Biochemist: The target is a carboxymuconolactone decarboxylase-like domain-containing protein from Actinomycetes: MTSRRPMSATTSEGCQMNGTNDGEATPPPTVSRRDRGIAAYARIFALPEQEVPAAFAELVGPEFAEEALQAAGGAGWWHPALTARDRSIAIITALACQGVADKRLRTHVRLGMRHGLDQDALTALAALLAGYIGYPRASITMETIKDEYAHTDRTEP

The starting design is a 64-residue minibinder: PHKDITVEEAQRIAGLSEDQARTIKAYMEKNSDLAPDRAVLAFFDFFGGPSDEGIEALKEYFRQ

Predicted complex (target, then binder):
């Protein structure tokens, strides 16, 4: 009954607490809402947590960054009913529906890969979306997925 | 793991602000599983950065 390999929703020691089912531990209960938001953006930015507030403020200004950190500390990122993989699917879908194809989509495709969406899963996602958002937008999403795969651990595209 | 870099080196090599240099130093340390060129490009793709010449200089630095 030990399901270490196939369980993308429940992994070994990283999923100790009830209500968490992603591959990363939920921050301790004493962590503030803001600190949970910092943890979420550390995942998005691929930065250590201590670097997040300054980097975010540099990117979008301190007021917008602070609001985003507080929001990311809430249920959208941390509710136990969704896995990190589920959230990445939802975010990539939302970006695709809006026709977003810039650094924001690329970042969330990369994050989705870290959350367990391999290239086959992302391809299946783009194919599914084509029936709902049309092939022009879905193909832009598919091109982004393909480009990110070409740029991962490989030295050449 | 990627070659270590100081904040001052990153500023000199690529013309980065002190804050940018601190952030890329931390990024490269955290993302040692990415190839050096990939990590440098991904960082500046998202955060913005120096001239293309500065980006190429950082890629060259981390290739060592």
């Amino acid at each position: 009954m030990t399901s270490r390999r196939p369980m993308s929703a429940t992994t070994s020691e990283g999923c100790q607490m009830n209500g968490t089912n992603d591959g990363e531990a939920t921050p301790p209960p004493t962590v503030s809402r803001r600190d949970r938001g910092i943890a979420a953006y550390a995942r998005i930015f691929a930065l250590p947590e201590q670097e997040v507030p300054a980097a975010f403020a540099e990117l979008v200004g301190p007021e917008f960054a602070e609001e985003a950190l507080q929001a990311a500390g809430g249920a959208g990122w941390w509710h136990p009913a969704l896995t990190a993989r589920d959230r990445s699917i939802a975010i990539i879908t939302a970006l695709a529906c809006q026709g977003v194809a810039d650094k924001r989509l690329r970042t969330h495709v990369r994050l989705g890969m870290r959350h367990g969406l391999d290239q086959d899963a992302l391809t299946a996602l783009a194919a599914l979306l084509a029936g709902y958002i049309g092939y022009p937008r879905a193909s832009i999403t598919m091109e982004t997925i393909k480009d990110e795969y070409a740029h991962t651990d490989r030295t050449e595209p | 793991p990627h070659k270590d870099i100081t904040v001052e080196e990153a500023q000199r090599i690529a013309g980065l602000s002190e804050d940018q240099a601190r952030t890329i130093k931390a990024y490269m340390e955290k993302n040692s599983d990415l190839a050096p060129d990939r990590a440098v490009l991904a960082f500046f793709d998202f955060f913005g950065g120096p001239s293309d010449e500065g980006i190429e200089a950082l890629k060259e630095y981390f290739r060592q």

Where do they meet?

Structural biologist: Binder helices 2 and 3 cover a hydrophobic patch around target Phe45, Ala46, Leu47 and Leu59. The target's acidic Glu51 and Glu58 and basic Lys103, Arg106 and Arg110 border it. All structures and binding effects here are computed, not measured.

Biochemist: What does Tyr27Met do in binder helix 2?

Structural biologist: Predicted binding is much weaker than for the parent, meaning the best design so far. Tyr27 rests against target Ala46 and Leu47, whereas the mutant has no reliable placement. A flexible methionine probably cannot replace that broad ring.

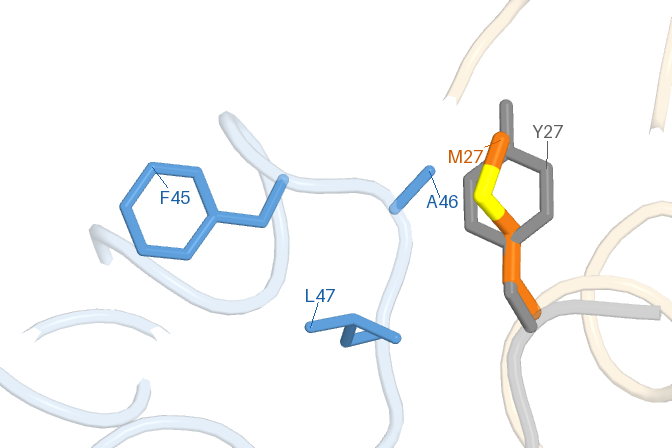
Tyr27Met is overlaid on the parent's pose near target Phe45, Ala46 and Leu47, with the old side chain gray, the new orange and the target blue. These views use one predicted model apiece and draw its polar contacts as dashes; the text counts only contacts that most of the models share.

Biochemist: And Asn31Tyr, in the following loop?

Structural biologist: It is predicted to be severely damaging. Binder Asn31 hydrogen-bonds to the backbone of target Ala46, and with tyrosine the docking becomes uncertain. The short amide may reach that backbone where a bulky ring cannot.

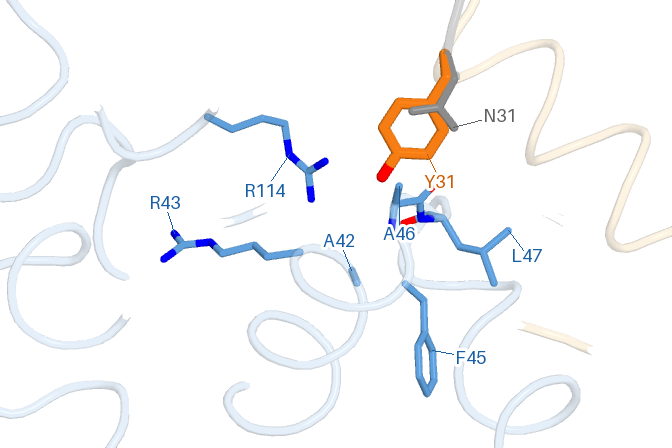
Asn31Tyr is overlaid on the parent's pose near target Ala46 and Leu47.

Biochemist: What about Asn31Leu with Arg38Trp?

Structural biologist: The pair comes out far behind in the prediction, without a dependable pose. Leucine's side chain cannot hydrogen-bond to target Ala46. Binder Arg38, in helix 3, touches target His151 and forms a salt bridge with Glu148, which tryptophan cannot make. Either replacement could be responsible.

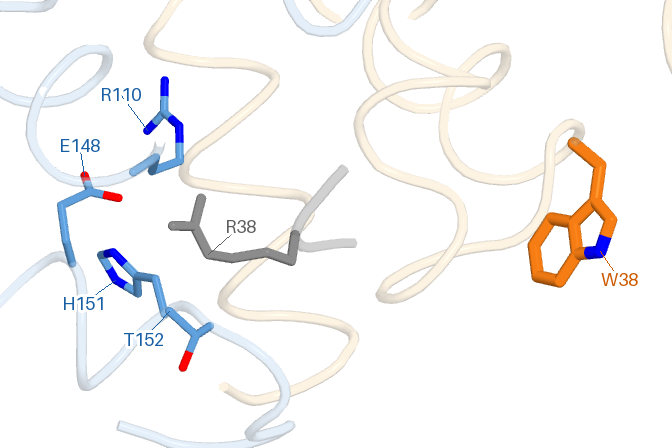
Arg38Trp is overlaid on the parent's pose near target Glu148 and His151.

Biochemist: How does Arg38Val with Phe46Leu fare?

Structural biologist: Predicted binding is far weaker, and no convincing complex emerges. Valine removes the charge, while leucine shrinks a side chain that contacts target Phe45, Leu59, Lys103 and Thr107. Their effects cannot be separated.

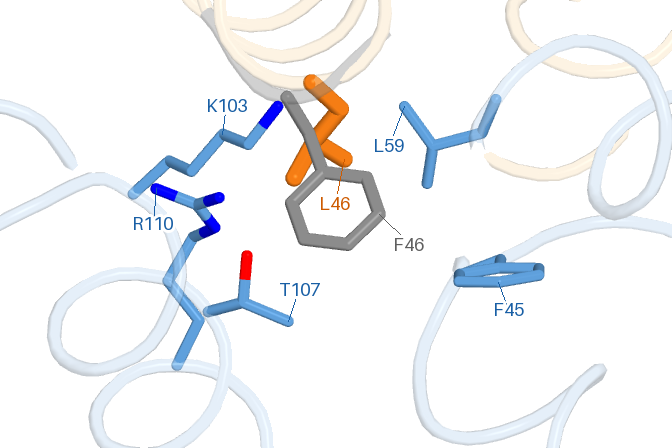
Phe46Leu is overlaid on the parent's pose near target Phe45, Leu59, Lys103 and Thr107.

Biochemist: And Ala42Glu with Phe47Ile, both in helix 3?

Structural biologist: Together they are predicted to be very damaging, leaving the binder's placement unresolved. Binder Ala42 only grazes target Arg110, while Phe47 lies against target Phe45 and Leu47. Losing the ring is a plausible cause, though the added acid may contribute.

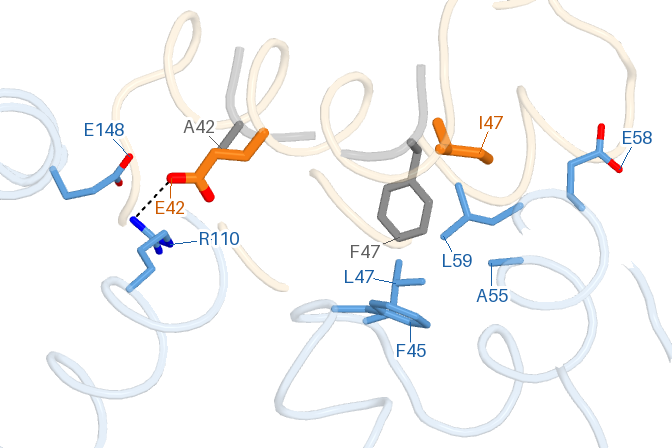
Phe47Ile and Ala42Glu appear with target Phe45, Leu47 and Arg110.

Biochemist: What happens with Phe46Met?

Structural biologist: It comes out far ahead in the prediction and becomes the parent. Methionine keeps the contact with target Phe45 and the backbone hydrogen bond to Lys103, but gives up the ring's other packing. The binder shifts, and its Phe47 gains target Ala55. A flexible, unbranched side chain may let the helix settle better.

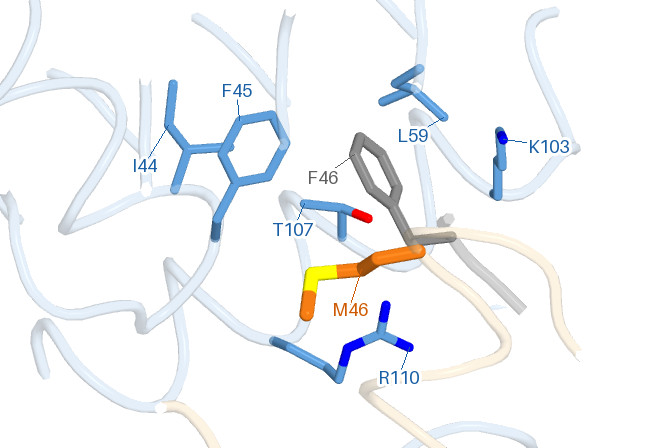
Phe46Met appears with target Phe45, Leu59, Lys103 and Thr107.

Biochemist: What about Arg38His with Phe47Trp?

Structural biologist: Predicted binding is much weaker. Binder His38 hydrogen-bonds to target Glu148, and Trp47 to the backbone of target Ala55. However, target Leu59 now touches binder Met46 instead of the ring, and binder Ala42 and Asp45 lose their hold on target Arg110. The larger ring may displace helix 3, but it is not tested alone.

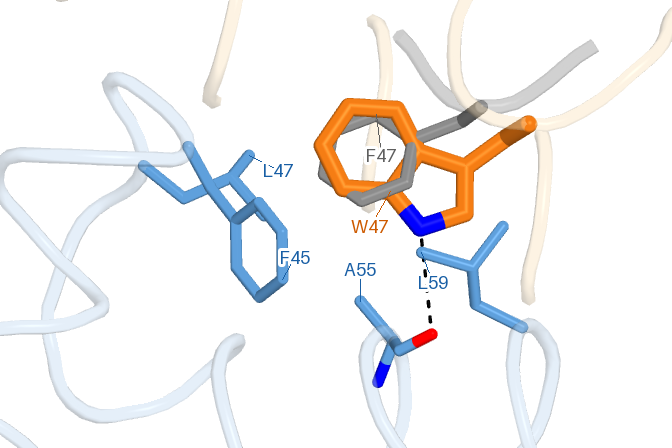
Phe47Trp appears with target Phe45, Leu47, Ala55 and Leu59.

Biochemist: And Phe47Asn?

Structural biologist: This mutant falls far behind in the prediction and has no trustworthy pose. Binder Phe47 nestles among target Phe45, Leu47, Ala55 and Leu59, a nonpolar pocket that presumably suits a small polar amide poorly.

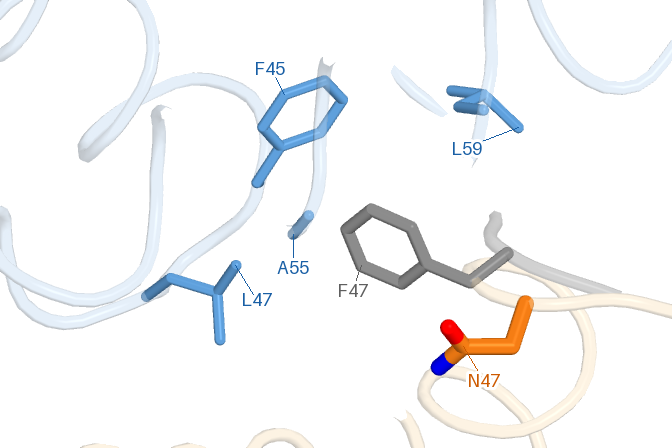
Phe47Asn is overlaid on the parent's pose near target Phe45, Leu47, Ala55 and Leu59.

Biochemist: How about Arg38Lys with Ala42Leu?

Structural biologist: Predicted binding is weaker. Binder Arg38 only brushes the target in this parent, while lysine meets target His151 and hydrogen-bonds to Thr152. Leucine touches target Arg110, as alanine does. Binder Phe47 loses target Leu59, which may outweigh the gains.

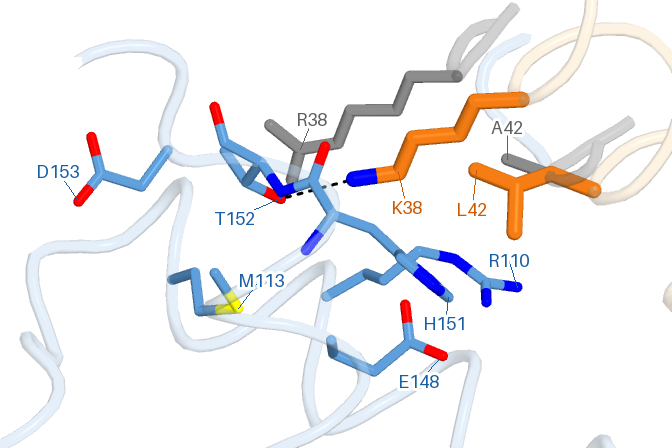
Arg38Lys and Ala42Leu appear with target Arg110, His151 and Thr152.

Biochemist: What does Asp45Glu do in helix 3?

Structural biologist: It is predicted to be damaging. Aspartate forms salt bridges with target Arg106 and Arg110, whereas glutamate merely skims Lys103 and Arg106. A new bridge from binder Arg22 to target Glu51 apparently cannot compensate. With charge unchanged, length seems to matter.

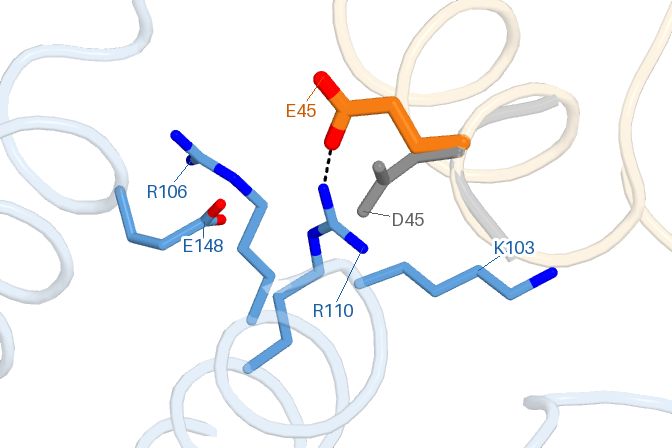
Asp45Glu appears with target Lys103, Arg106 and Arg110.

Biochemist: And Phe47Val?

Structural biologist: Predicted binding is far weaker, with no settled docking. Valine is hydrophobic, but probably too short to span the pocket from target Phe45 to Leu59 as phenylalanine does.

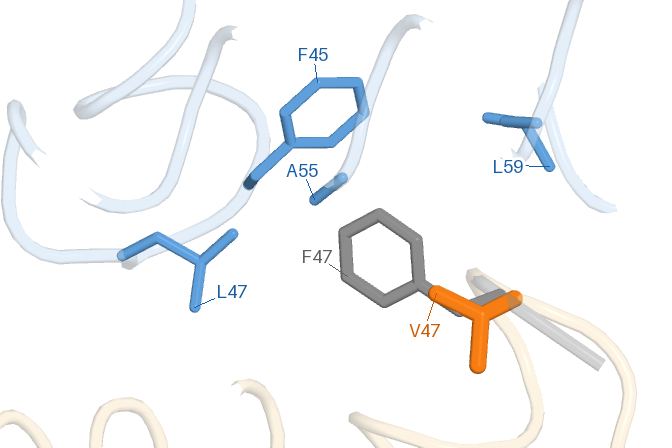
Phe47Val is overlaid on the parent's pose near target Phe45, Leu47, Ala55 and Leu59.

Biochemist: What about Asp19Thr with Ala42Asn?

Structural biologist: The pair is predicted to be advantageous, and both carry forward. In helix 2, binder Asp19 has no stable partner, but threonine sits against target Ala54 and Glu58. Binder Ser17 gains a hydrogen bond to that glutamate, Thr23 reaches target Ala55, and Asn42 keeps alanine's contact with target Arg110. Removing an acid near the glutamate plausibly eases repulsion, although neither replacement is isolated.

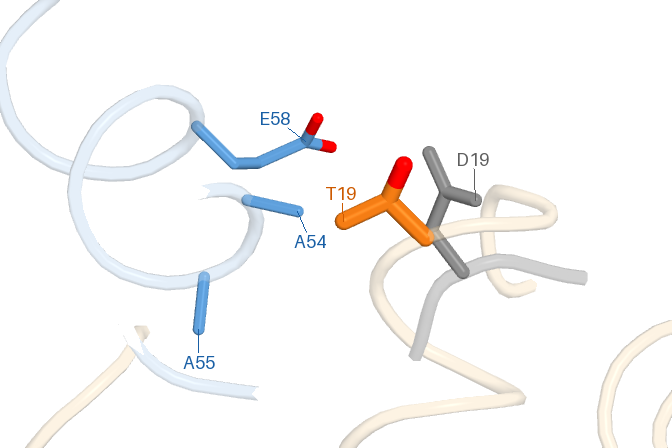
Asp19Thr appears with target Ala54, Ala55 and Glu58.

Biochemist: How does Ser17Trp with Lys30Asn fare?

Structural biologist: It comes out far behind in the prediction, lacking a credible pose. Tryptophan removes the loop hydroxyl that bonds to target Glu58. Asparagine shortens a helix 2 side chain lying along target Ala46, Leu47 and Pro48. Either loss could matter.

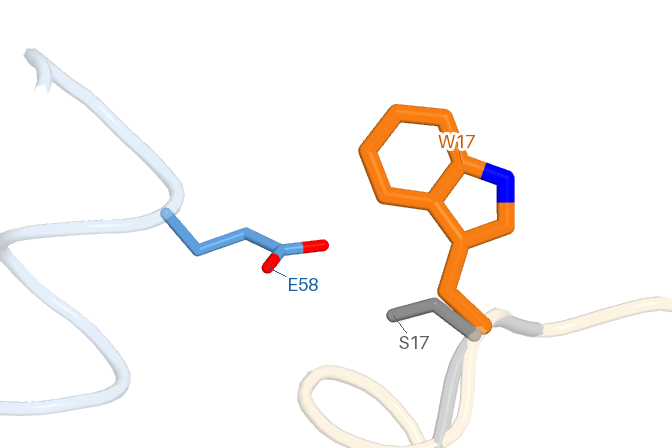
Ser17Trp is overlaid on the parent's pose near target Glu58.

Biochemist: And Thr23Trp, in helix 2?

Structural biologist: It is predicted to be highly damaging. Threonine contacts target Leu47 and Ala55. Tryptophan leaves Leu47, spreads over target Glu51, Ala54, Ala55 and Glu58, and hydrogen-bonds to Glu51. Binder Ser17 and Thr19 lose their contacts, suggesting that the ring crowds out useful neighbors.

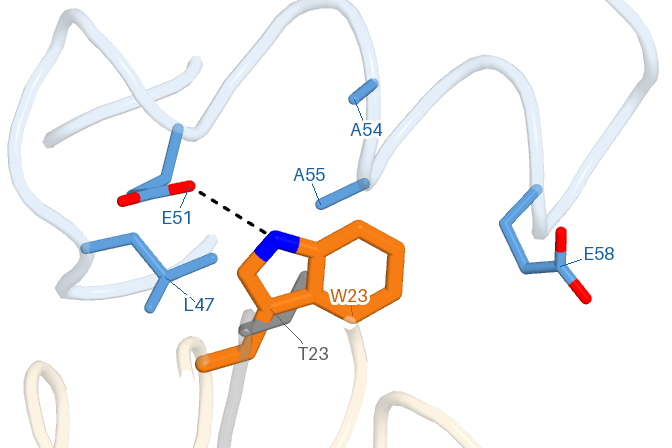
Thr23Trp appears with target Leu47, Glu51, Ala54, Ala55 and Glu58.

Biochemist: What about Ser32Ala with Asp45Glu?

Structural biologist: Predicted binding is weaker. Binder loop position 32 has no lasting target contact either way. Glutamate keeps both arginine bridges this time, but lies near the like charge of target Glu148, and binder Met46 loses its backbone bond to target Lys103. Both Asp45Glu mutants suggest that the extra length is awkward to accommodate.

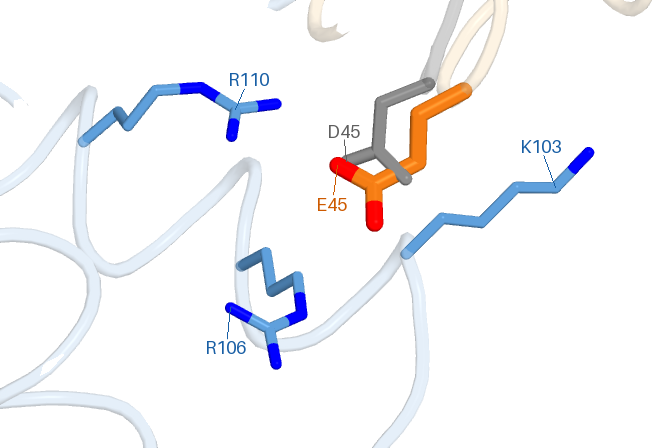
Asp45Glu appears with target Lys103, Arg106 and Arg110.

Biochemist: What does Gln20Lys do in helix 2?

Structural biologist: Predicted binding is stronger, making this the parent. Both side chains only graze target Glu58, so direct contacts do not explain the gain. Longer-range attraction to that acid is one possibility.

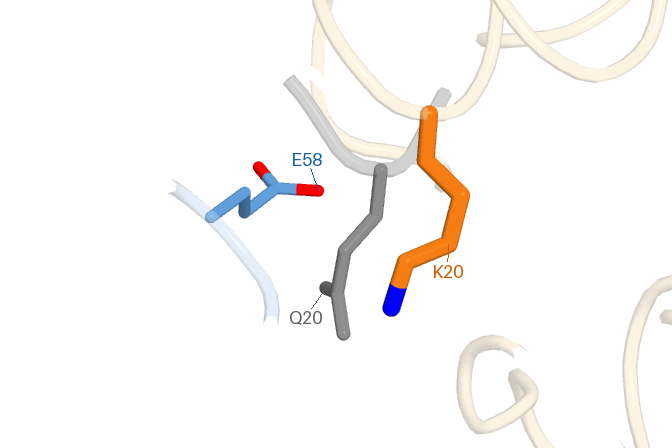
Gln20Lys appears with target Glu58.

Biochemist: And Ser17Tyr?

Structural biologist: The prediction puts it far behind, with no reliable binding arrangement. Serine hydrogen-bonds to target Glu58. Tyrosine also has a hydroxyl but, like tryptophan, is probably too bulky here.

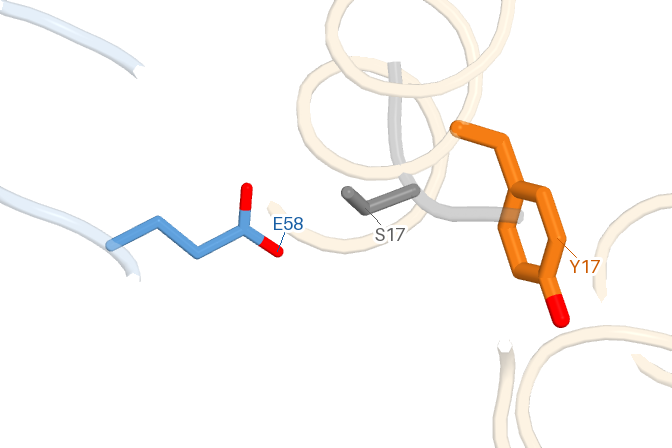
Ser17Tyr appears with target Glu58.

Biochemist: Which design is best overall?

Structural biologist: The one carrying Asp19Thr, Gln20Lys, Ala42Asn and Phe46Met. Its interface is confidently modelled, and predicted binding is far stronger than at the start. Its sequence is: PHKDITVEEAQRIAGLSETKARTIKAYMEKNSDLAPDRAVLNFFDMFGGPSDEGIEALKEYFRQ

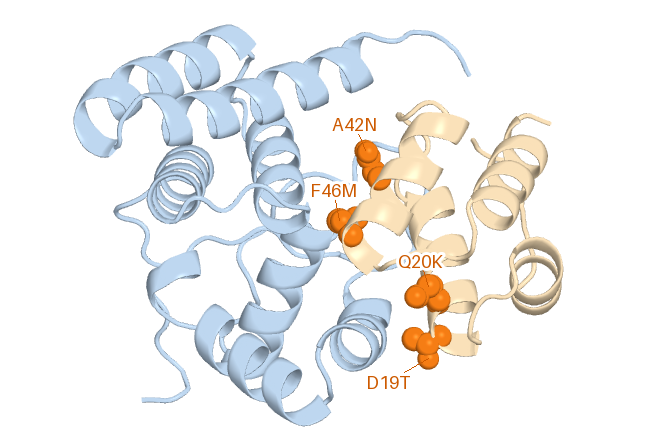
The final complex shows the target pale blue and the binder pale orange, with side chains that differ from the start as orange spheres.

Biochemist: So what does this target want from a binder?

Structural biologist: The predictions favor a hydrophobic center, with binder Phe47 among target Phe45, Leu47, Ala55 and Leu59, and a flexible Met46 beside it. Along the target's Ala46 loop, they favor the binder's aromatic Tyr27 and hydrogen-bonding Asn31, with Lys30 lying alongside.

At the basic edge, the binder's short Asp45 pairs with target Arg106 and Arg110. Around target Ala55 and Glu58, the preferred binder has small polar Ser17, Thr19 and Thr23, plus positive Lys20. Support for binder Thr19 and Asn42 applies only to the pair.

The predictions argue against bulky rings at binder positions 17, 23 and 31, a longer acid at 45, and small or polar side chains at 47. Extra contacts do not appear to help when they displace those already in place.